Biochemist: The target is a phage transcriptional regulator of the RinA family, from Bacillota: MVVLERRIYKKIEYYLYHYHQIRREVEQEKQDIIEAGGRDIVEWGGGVSYHSDPTASKAVKLARPDLIEKEKWLKVIEDTIQHFQGTEKGRLLQKKYFDQLGERHICQELHIERATYYNWRNEIVLYTALLAVQEGLIKV

The starting binder is a nanobody: EVQLVESGGGQVETGGSLRLSCQASGSPFSDYIHAWFRQRPGKEREFVATIGYLTGSTTYGSSVKGRFTISRDNAKSTVYLQMNSLKPEDTAVYYCYAQLTSGESWGQGTQVTVSS

The two are predicted to dock like this:
Amino acid sequence: MVVLERRIYKKIEYYLYHYHQIRREVEQEKQDIIEAGGRDIVEWGGGVSYHSDPTASKAVKLARPDLIEKEKWLKVIEDTIQHFQGTEKGRLLQKKYFDQLGERHICQELHIERATYYNWRNEIVLYTALLAVQEGLIKV
Amino acid sequence: EVQLVESGGGQVETGGSLRLSCQASGSPFSDYIHAWFRQRPGKEREFVATIGYLTGSTTYGSSVKGRFTISRDNAKSTVYLQMNSLKPEDTAVYYCYAQLTSGESWGQGTQVTVSS
Repeated sequence: MVVLERRIYKKIEYYLYHYHQIRREVEQEKQDIIEAGGRDIVEWGGGVSYHSDPTASKAVKLARPDLIEKEKWLKVIEDTIQHFQGTEKGRLLQKKYFDQLGERHICQELHIERATYYNWRNEIVLYTALLAVQEGLIKV
Repeated sequence: EVQLVESGGGQVETGGSLRLSCQASGSPFSDYIHAWFRQRPGKEREFVATIGYLTGSTTYGSSVKGRFTISRDNAKSTVYLQMNSLKPEDTAVYYCYAQLTSGESWGQGTQVTVSS
């Protein structure tokens, strides 16, 4: 049963498929912000109290709407993983989106029918979508 | 297994109000997300409202925001949808949804009809 617009469905699956990549990108961007703040201090004579507060500047840069949005997506997906942890649905989530295996292989490995595969996939996507809606990531 | 039973549907005039209830029964019952969906005649099922189990945070579909309110009474294991300023386009079967650790559950649906 389809209970989401196809556009929303595809957006949720995009973030599930790219979770690890997005996580790495967010971690790198945050590290670059932290290192740039430290480098700025050293390059300008080393005074933390000079003119700007490096802690406050770091906080402003880390509060960027685009970075916060990505972090909310990561949180949504992490909460989804935890919700299904220890279940066969959780194994499907891992195999489909993180290992990127095809439907046929997953059905064989999990010993499930094609109908069960799509029912579980749809449940995972809907749960993730509701979390995303609650975080303001999806306009409905 | 958890069963969701909707009630409070019926016929109402444009501008009127209805309060839908969704009572969860069965055990054990633990943390889950609640939502309302609706299916208008000839349309696919669409999102109406959701309430988060941890924070109680609420979110609404754009077509109902400002007119509908979702709420929860944990003591009664009941989720409500207060529908105000109803319009003919709100005519639909309304479905209660819950996602539990044991799986998802859907209510049977309750008909809401808004007459001109």

Where do they meet?

Structural biologist: Mainly on a helical patch around target L126, Y127, L130 and L131, bordered by H83 and Q134. Numbering is sequential along each chain. Every structure and effect here comes from computational prediction, not measurement. Each variant is made from, and compared with, the best design so far: the template.

Biochemist: Binder Y53, in CDR2, has no steady target contact. Does Y53R improve binding?

Structural biologist: Yes, predicted binding goes up, and this becomes the template. Arginine forms a salt bridge with target D79 and a hydrogen bond to Y127, probably thanks to its reach and charge.

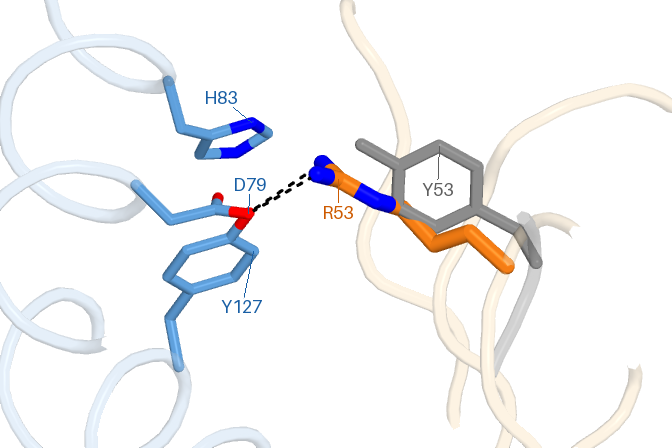
Y53R beside target D79, H83 and Y127, with the old side chain gray, the new orange and target residues blue. These views use one predicted model apiece and draw its polar contacts as dashes; only those that persist from model to model count as bonds in the text.

Biochemist: T50, in CDR2, rests against target Q134 and hydrogen-bonds to it. Does T50V make a better binder?

Structural biologist: It is predicted to, and it carries forward. Valine keeps the packing without the hydrogen bond, and binder R53 loses its salt bridge. The contacts don't explain the gain.

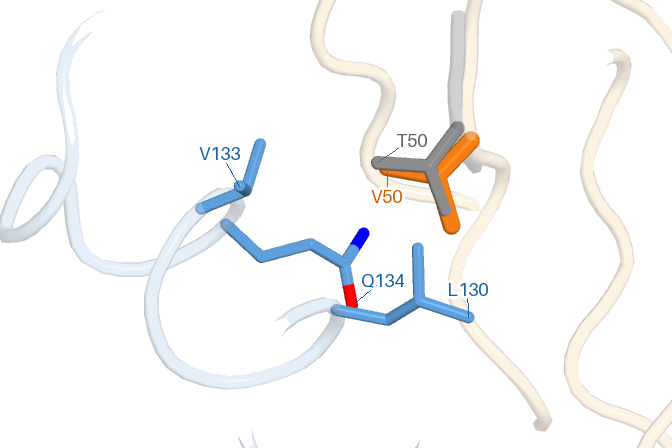
T50V beside target L130, V133 and Q134.

Biochemist: I33, in CDR1, lies against target Y127 and L131. Does the I33V variant outperform the template?

Structural biologist: No, it is predicted to underperform. Valine touches target Y127 and L130 but leaves L131, perhaps because it is one carbon smaller.

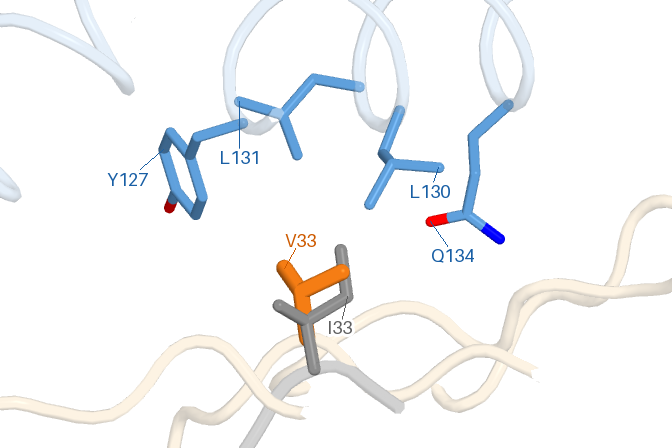
I33V beside target Y127, L130 and L131.

Biochemist: Q99, in CDR3, hydrogen-bonds to target H83 and E123 and touches Y127. Would Q99Y mature affinity?

Structural biologist: No, predicted affinity erodes sharply. No reliable pose emerges; tyrosine may be too bulky here.

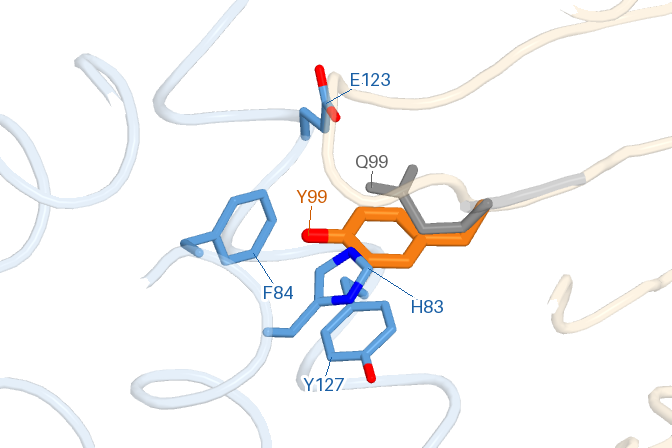
Q99Y overlaid on the template's pose, with target H83, E123 and Y127.

Biochemist: Would you expect I33T, at that CDR1 contact with target Y127 and L131, to destabilise the complex?

Structural biologist: Yes, severe destabilisation is predicted. The binder can't be placed with confidence. A small polar side chain probably suits this hydrophobic patch poorly.

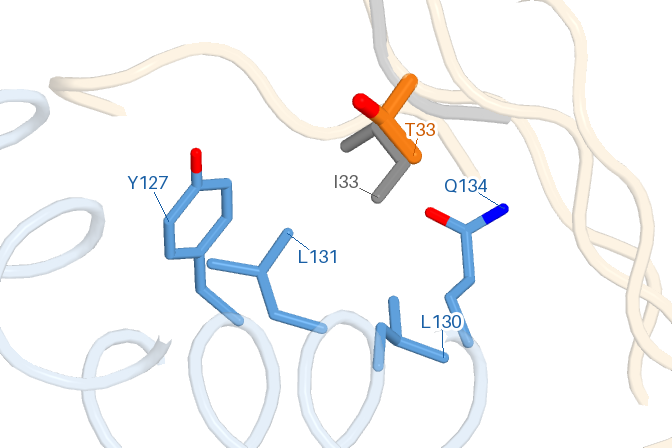
I33T overlaid on the template's pose, with target Y127, L130 and L131.

Biochemist: Binder Q99 still contacts target H83, E123 and Y127. Does Q99P improve binding?

Structural biologist: Yes, computed binding rises, giving a new template. Proline nestles against target H83 and Y127, with a backbone hydrogen bond to H83. Binder R53 regains its salt bridge, while binder E104 disengages from target E123, losing a hydrogen bond but separating two negative charges. Those shifts, or a stiffer loop, may account for the gain.

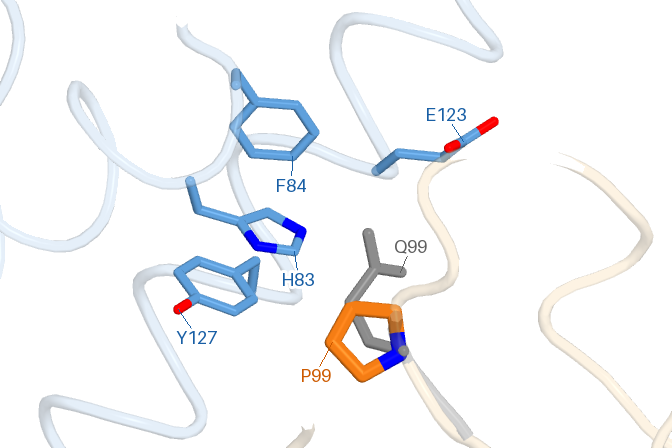
Q99P beside target H83, E123 and Y127.

Biochemist: A35, in CDR1, just grazes target L130. Does A35M make a better binder?

Structural biologist: No, a far worse one in the prediction, with no dependable pose. There is probably too little room for methionine.

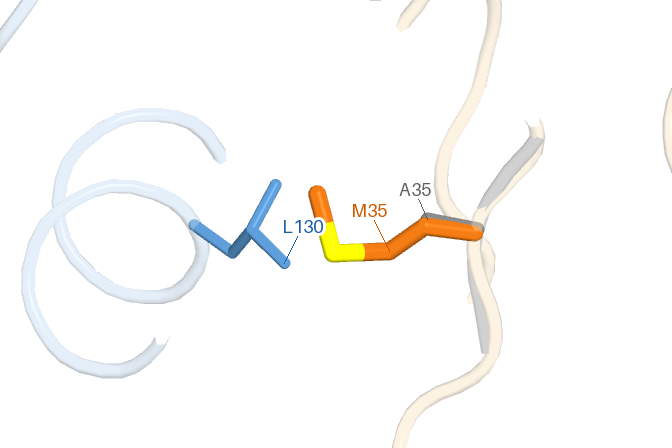
A35M overlaid on the template's pose, with target L130.

Biochemist: Y97, in CDR3, covers target L126 and L130. Is it fair to say Y97N outperforms the template?

Structural biologist: No, it is predicted to fall far short. Asparagine hardly reaches either leucine. Binder S57 gains a hydrogen bond to target Q134, and binder S62 loses one to target V140, but the missing ring is the likelier cause.

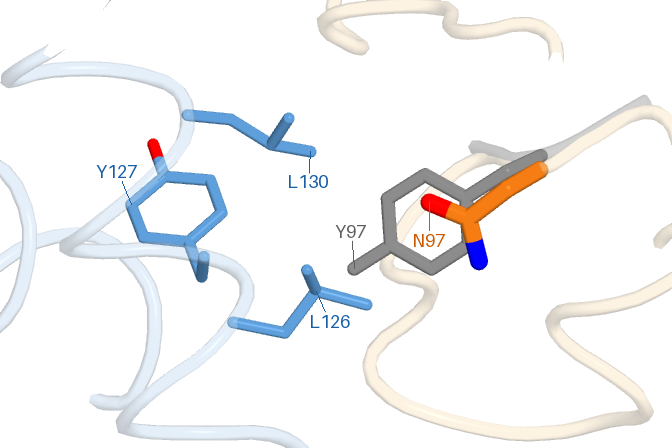
Y97N beside target L126, Y127 and L130.

Biochemist: Would Y97D, replacing the same ring over those leucines, count as affinity-maturing?

Structural biologist: No, modelled affinity drops steeply, and the pose is uncertain. A short, charged side chain is presumably a poor partner for leucines.

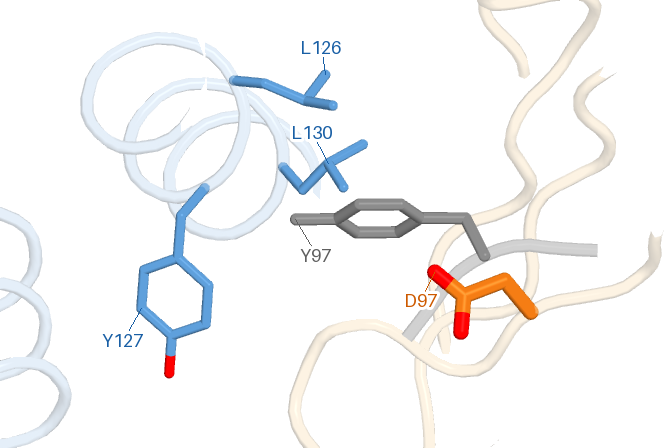
Y97D beside target L126, Y127 and L130.

Biochemist: Binder R53 pairs with target D79 and hydrogen-bonds to Y127. Would R53E destabilise the complex?

Structural biologist: Yes, the complex is expected to be less stable. Glutamate finds no steady contact, and binder G52 loses its backbone hydrogen bond to target Q134. The loss of arginine's interactions probably matters.

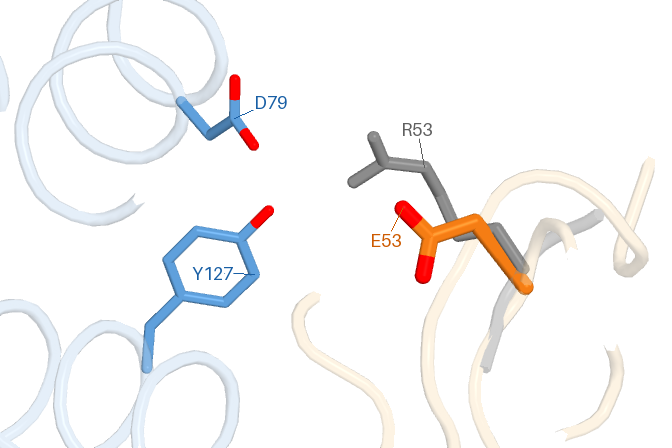
R53E beside target D79 and Y127.

Biochemist: In the template, CDR2's G52 has that backbone bond to target Q134. Does G52Y improve binding?

Structural biologist: No, predicted binding stays about the same, so glycine remains. Tyrosine packs against target L130 and Q134 and hydrogen-bonds to their backbones, while CDR3 picks up contacts with target T87, K89 and E123. However, binder V50 and T59 lose contacts with target Q134, and binder R53 loses its salt bridge. Gains and losses seem to cancel.

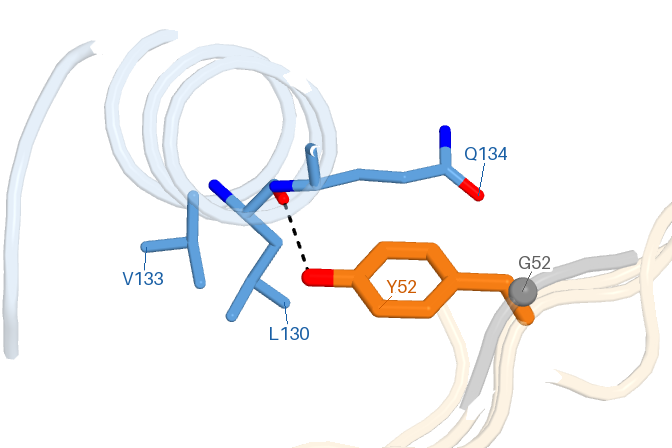
G52Y beside target L130, V133 and Q134.

Biochemist: Does G52E, at the same contact with target Q134, make a better binder?

Structural biologist: No, a worse one is predicted. Glutamate only brushes target Q134, binder Y32 leaves target H83, and binder R53's salt bridge goes. Unlike tyrosine, glutamate appears to offer little in return.

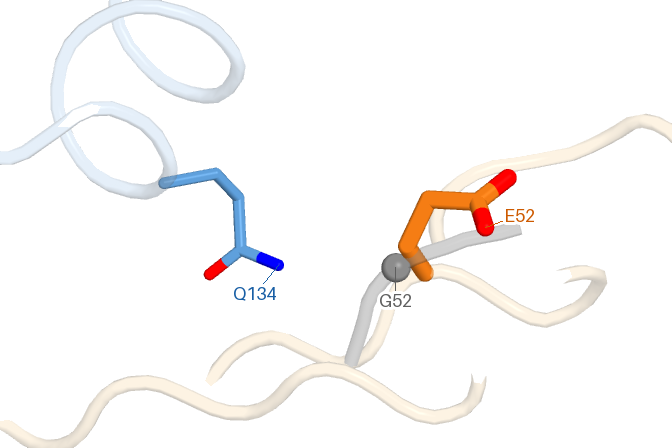
G52E beside target Q134.

Biochemist: T101, in CDR3, lightly touches target H83. Does the T101L variant outperform the template?

Structural biologist: Yes, it is predicted to, and it becomes the template. Leucine packs more fully against target H83, probably because a larger nonpolar side chain covers more of the ring.

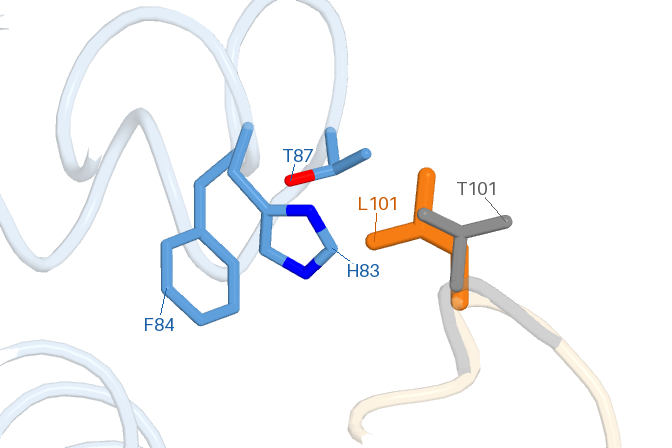
T101L beside target H83, F84 and T87.

Biochemist: Binder Y97 still lies across target L126 and L130. Would Y97K mature affinity?

Structural biologist: No, computed affinity erodes badly, with no trustworthy pose. Asparagine, aspartate and lysine all fare poorly, suggesting that these leucines need a broad hydrophobic face.

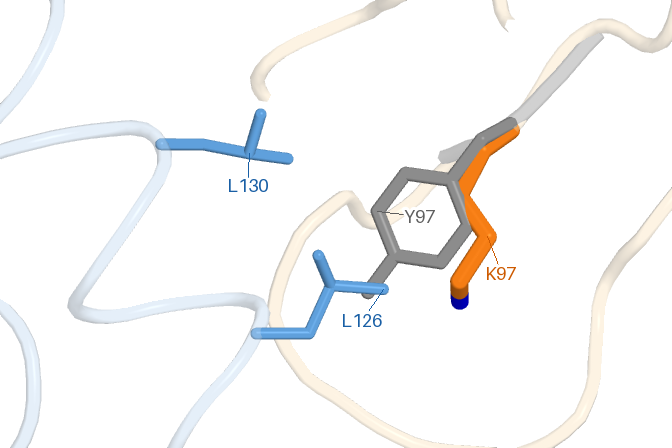
Y97K overlaid on the template's pose, with target L126 and L130.

Biochemist: Binder I33 now touches target Y127, L130 and L131. Would you expect I33H to destabilise the complex?

Structural biologist: Yes, predicted stability falls. Histidine keeps only target L131, and binder A35 loses contact with target L130. A flat, polar ring probably fits less well than isoleucine.

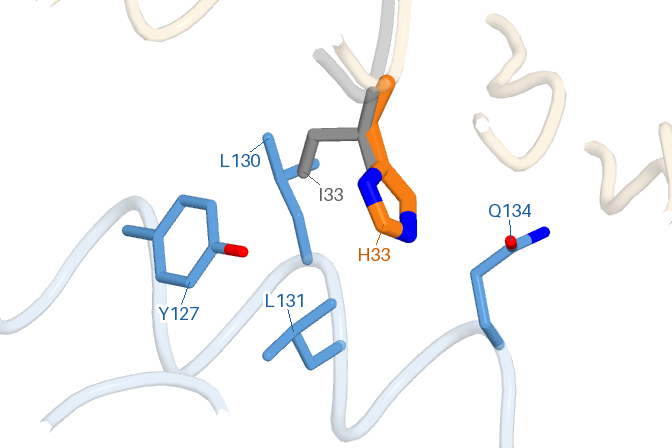
I33H beside target Y127, L130 and L131.

Biochemist: Does R53L, replacing the binder's link to target D79 and Y127, improve binding?

Structural biologist: No, modelled binding is far worse. Leucine makes no steady contact, and binder A35 parts from target L130. Since a neutral residue also suffers, lost polar bonds seem a better explanation at this position than charge repulsion alone.

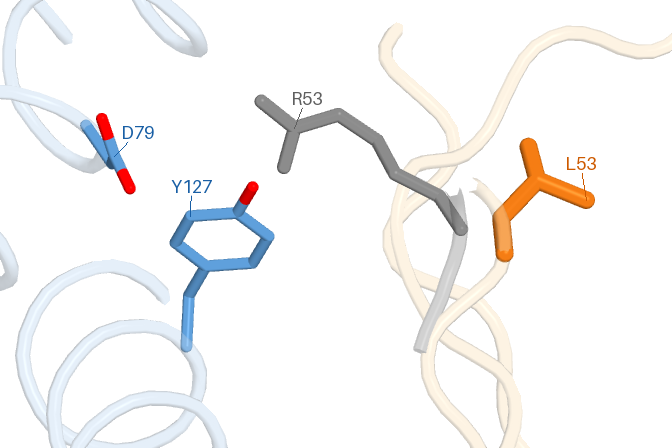
R53L beside target D79 and Y127.

Biochemist: Binder P99 sits against target H83 and Y127, its backbone bonded to H83. Does P99F make a better binder?

Structural biologist: No, a much worse one is predicted, and its placement is unreliable. As with tyrosine, an aromatic ring probably crowds this spot.

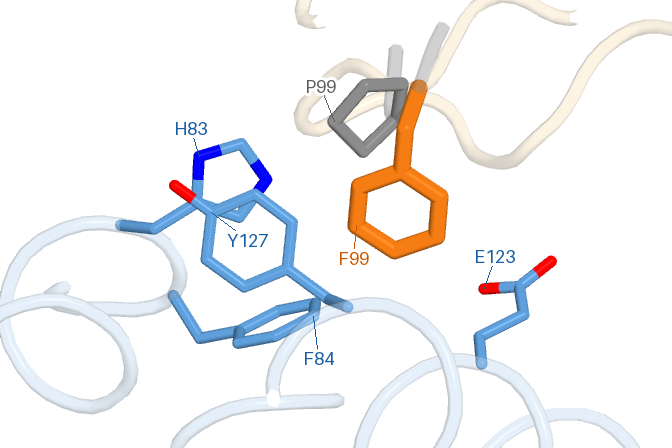
P99F overlaid on the template's pose, with target H83, F84 and Y127.

Biochemist: Which design comes out best overall?

Structural biologist: The one carrying the substitutions T50V, Y53R, Q99P and T101L: EVQLVESGGGQVETGGSLRLSCQASGSPFSDYIHAWFRQRPGKEREFVAVIGRLTGSTTYGSSVKGRFTISRDNAKSTVYLQMNSLKPEDTAVYYCYAPLLSGESWGQGTQVTVSS

It is predicted to bind far better than the starting design, with a confidently modelled interface.

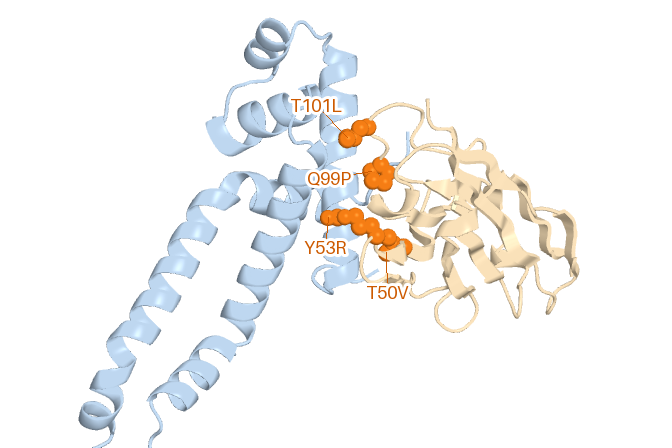
The final complex, with the target pale blue, the binder pale orange and side chains that differ from the start as orange spheres.

Biochemist: So what does this target want from a binder?

Structural biologist: The predictions favor closely fitted hydrophobic packing at the centre: binder Y97's ring over target L126 and L130, binder I33 against target Y127, L130 and L131, and a small alanine at binder position 35. Framework F37, F47 and W106 add packing, and binder S62 hydrogen-bonds to target V140, though no substitution tests these.

Around that centre, they favor arginine at binder position 53 for target D79 and Y127, compact proline at 99 and leucine at 101 against target H83, and valine at 50 against target Q134. Binder position 52 accepts glycine or tyrosine.

They disfavor aromatic rings at binder position 99, methionine's bulk at 35, smaller or more polar residues at 33, glutamate at 52, giving up the arginine at 53, and trading the ring at 97 for a small polar or charged side chain.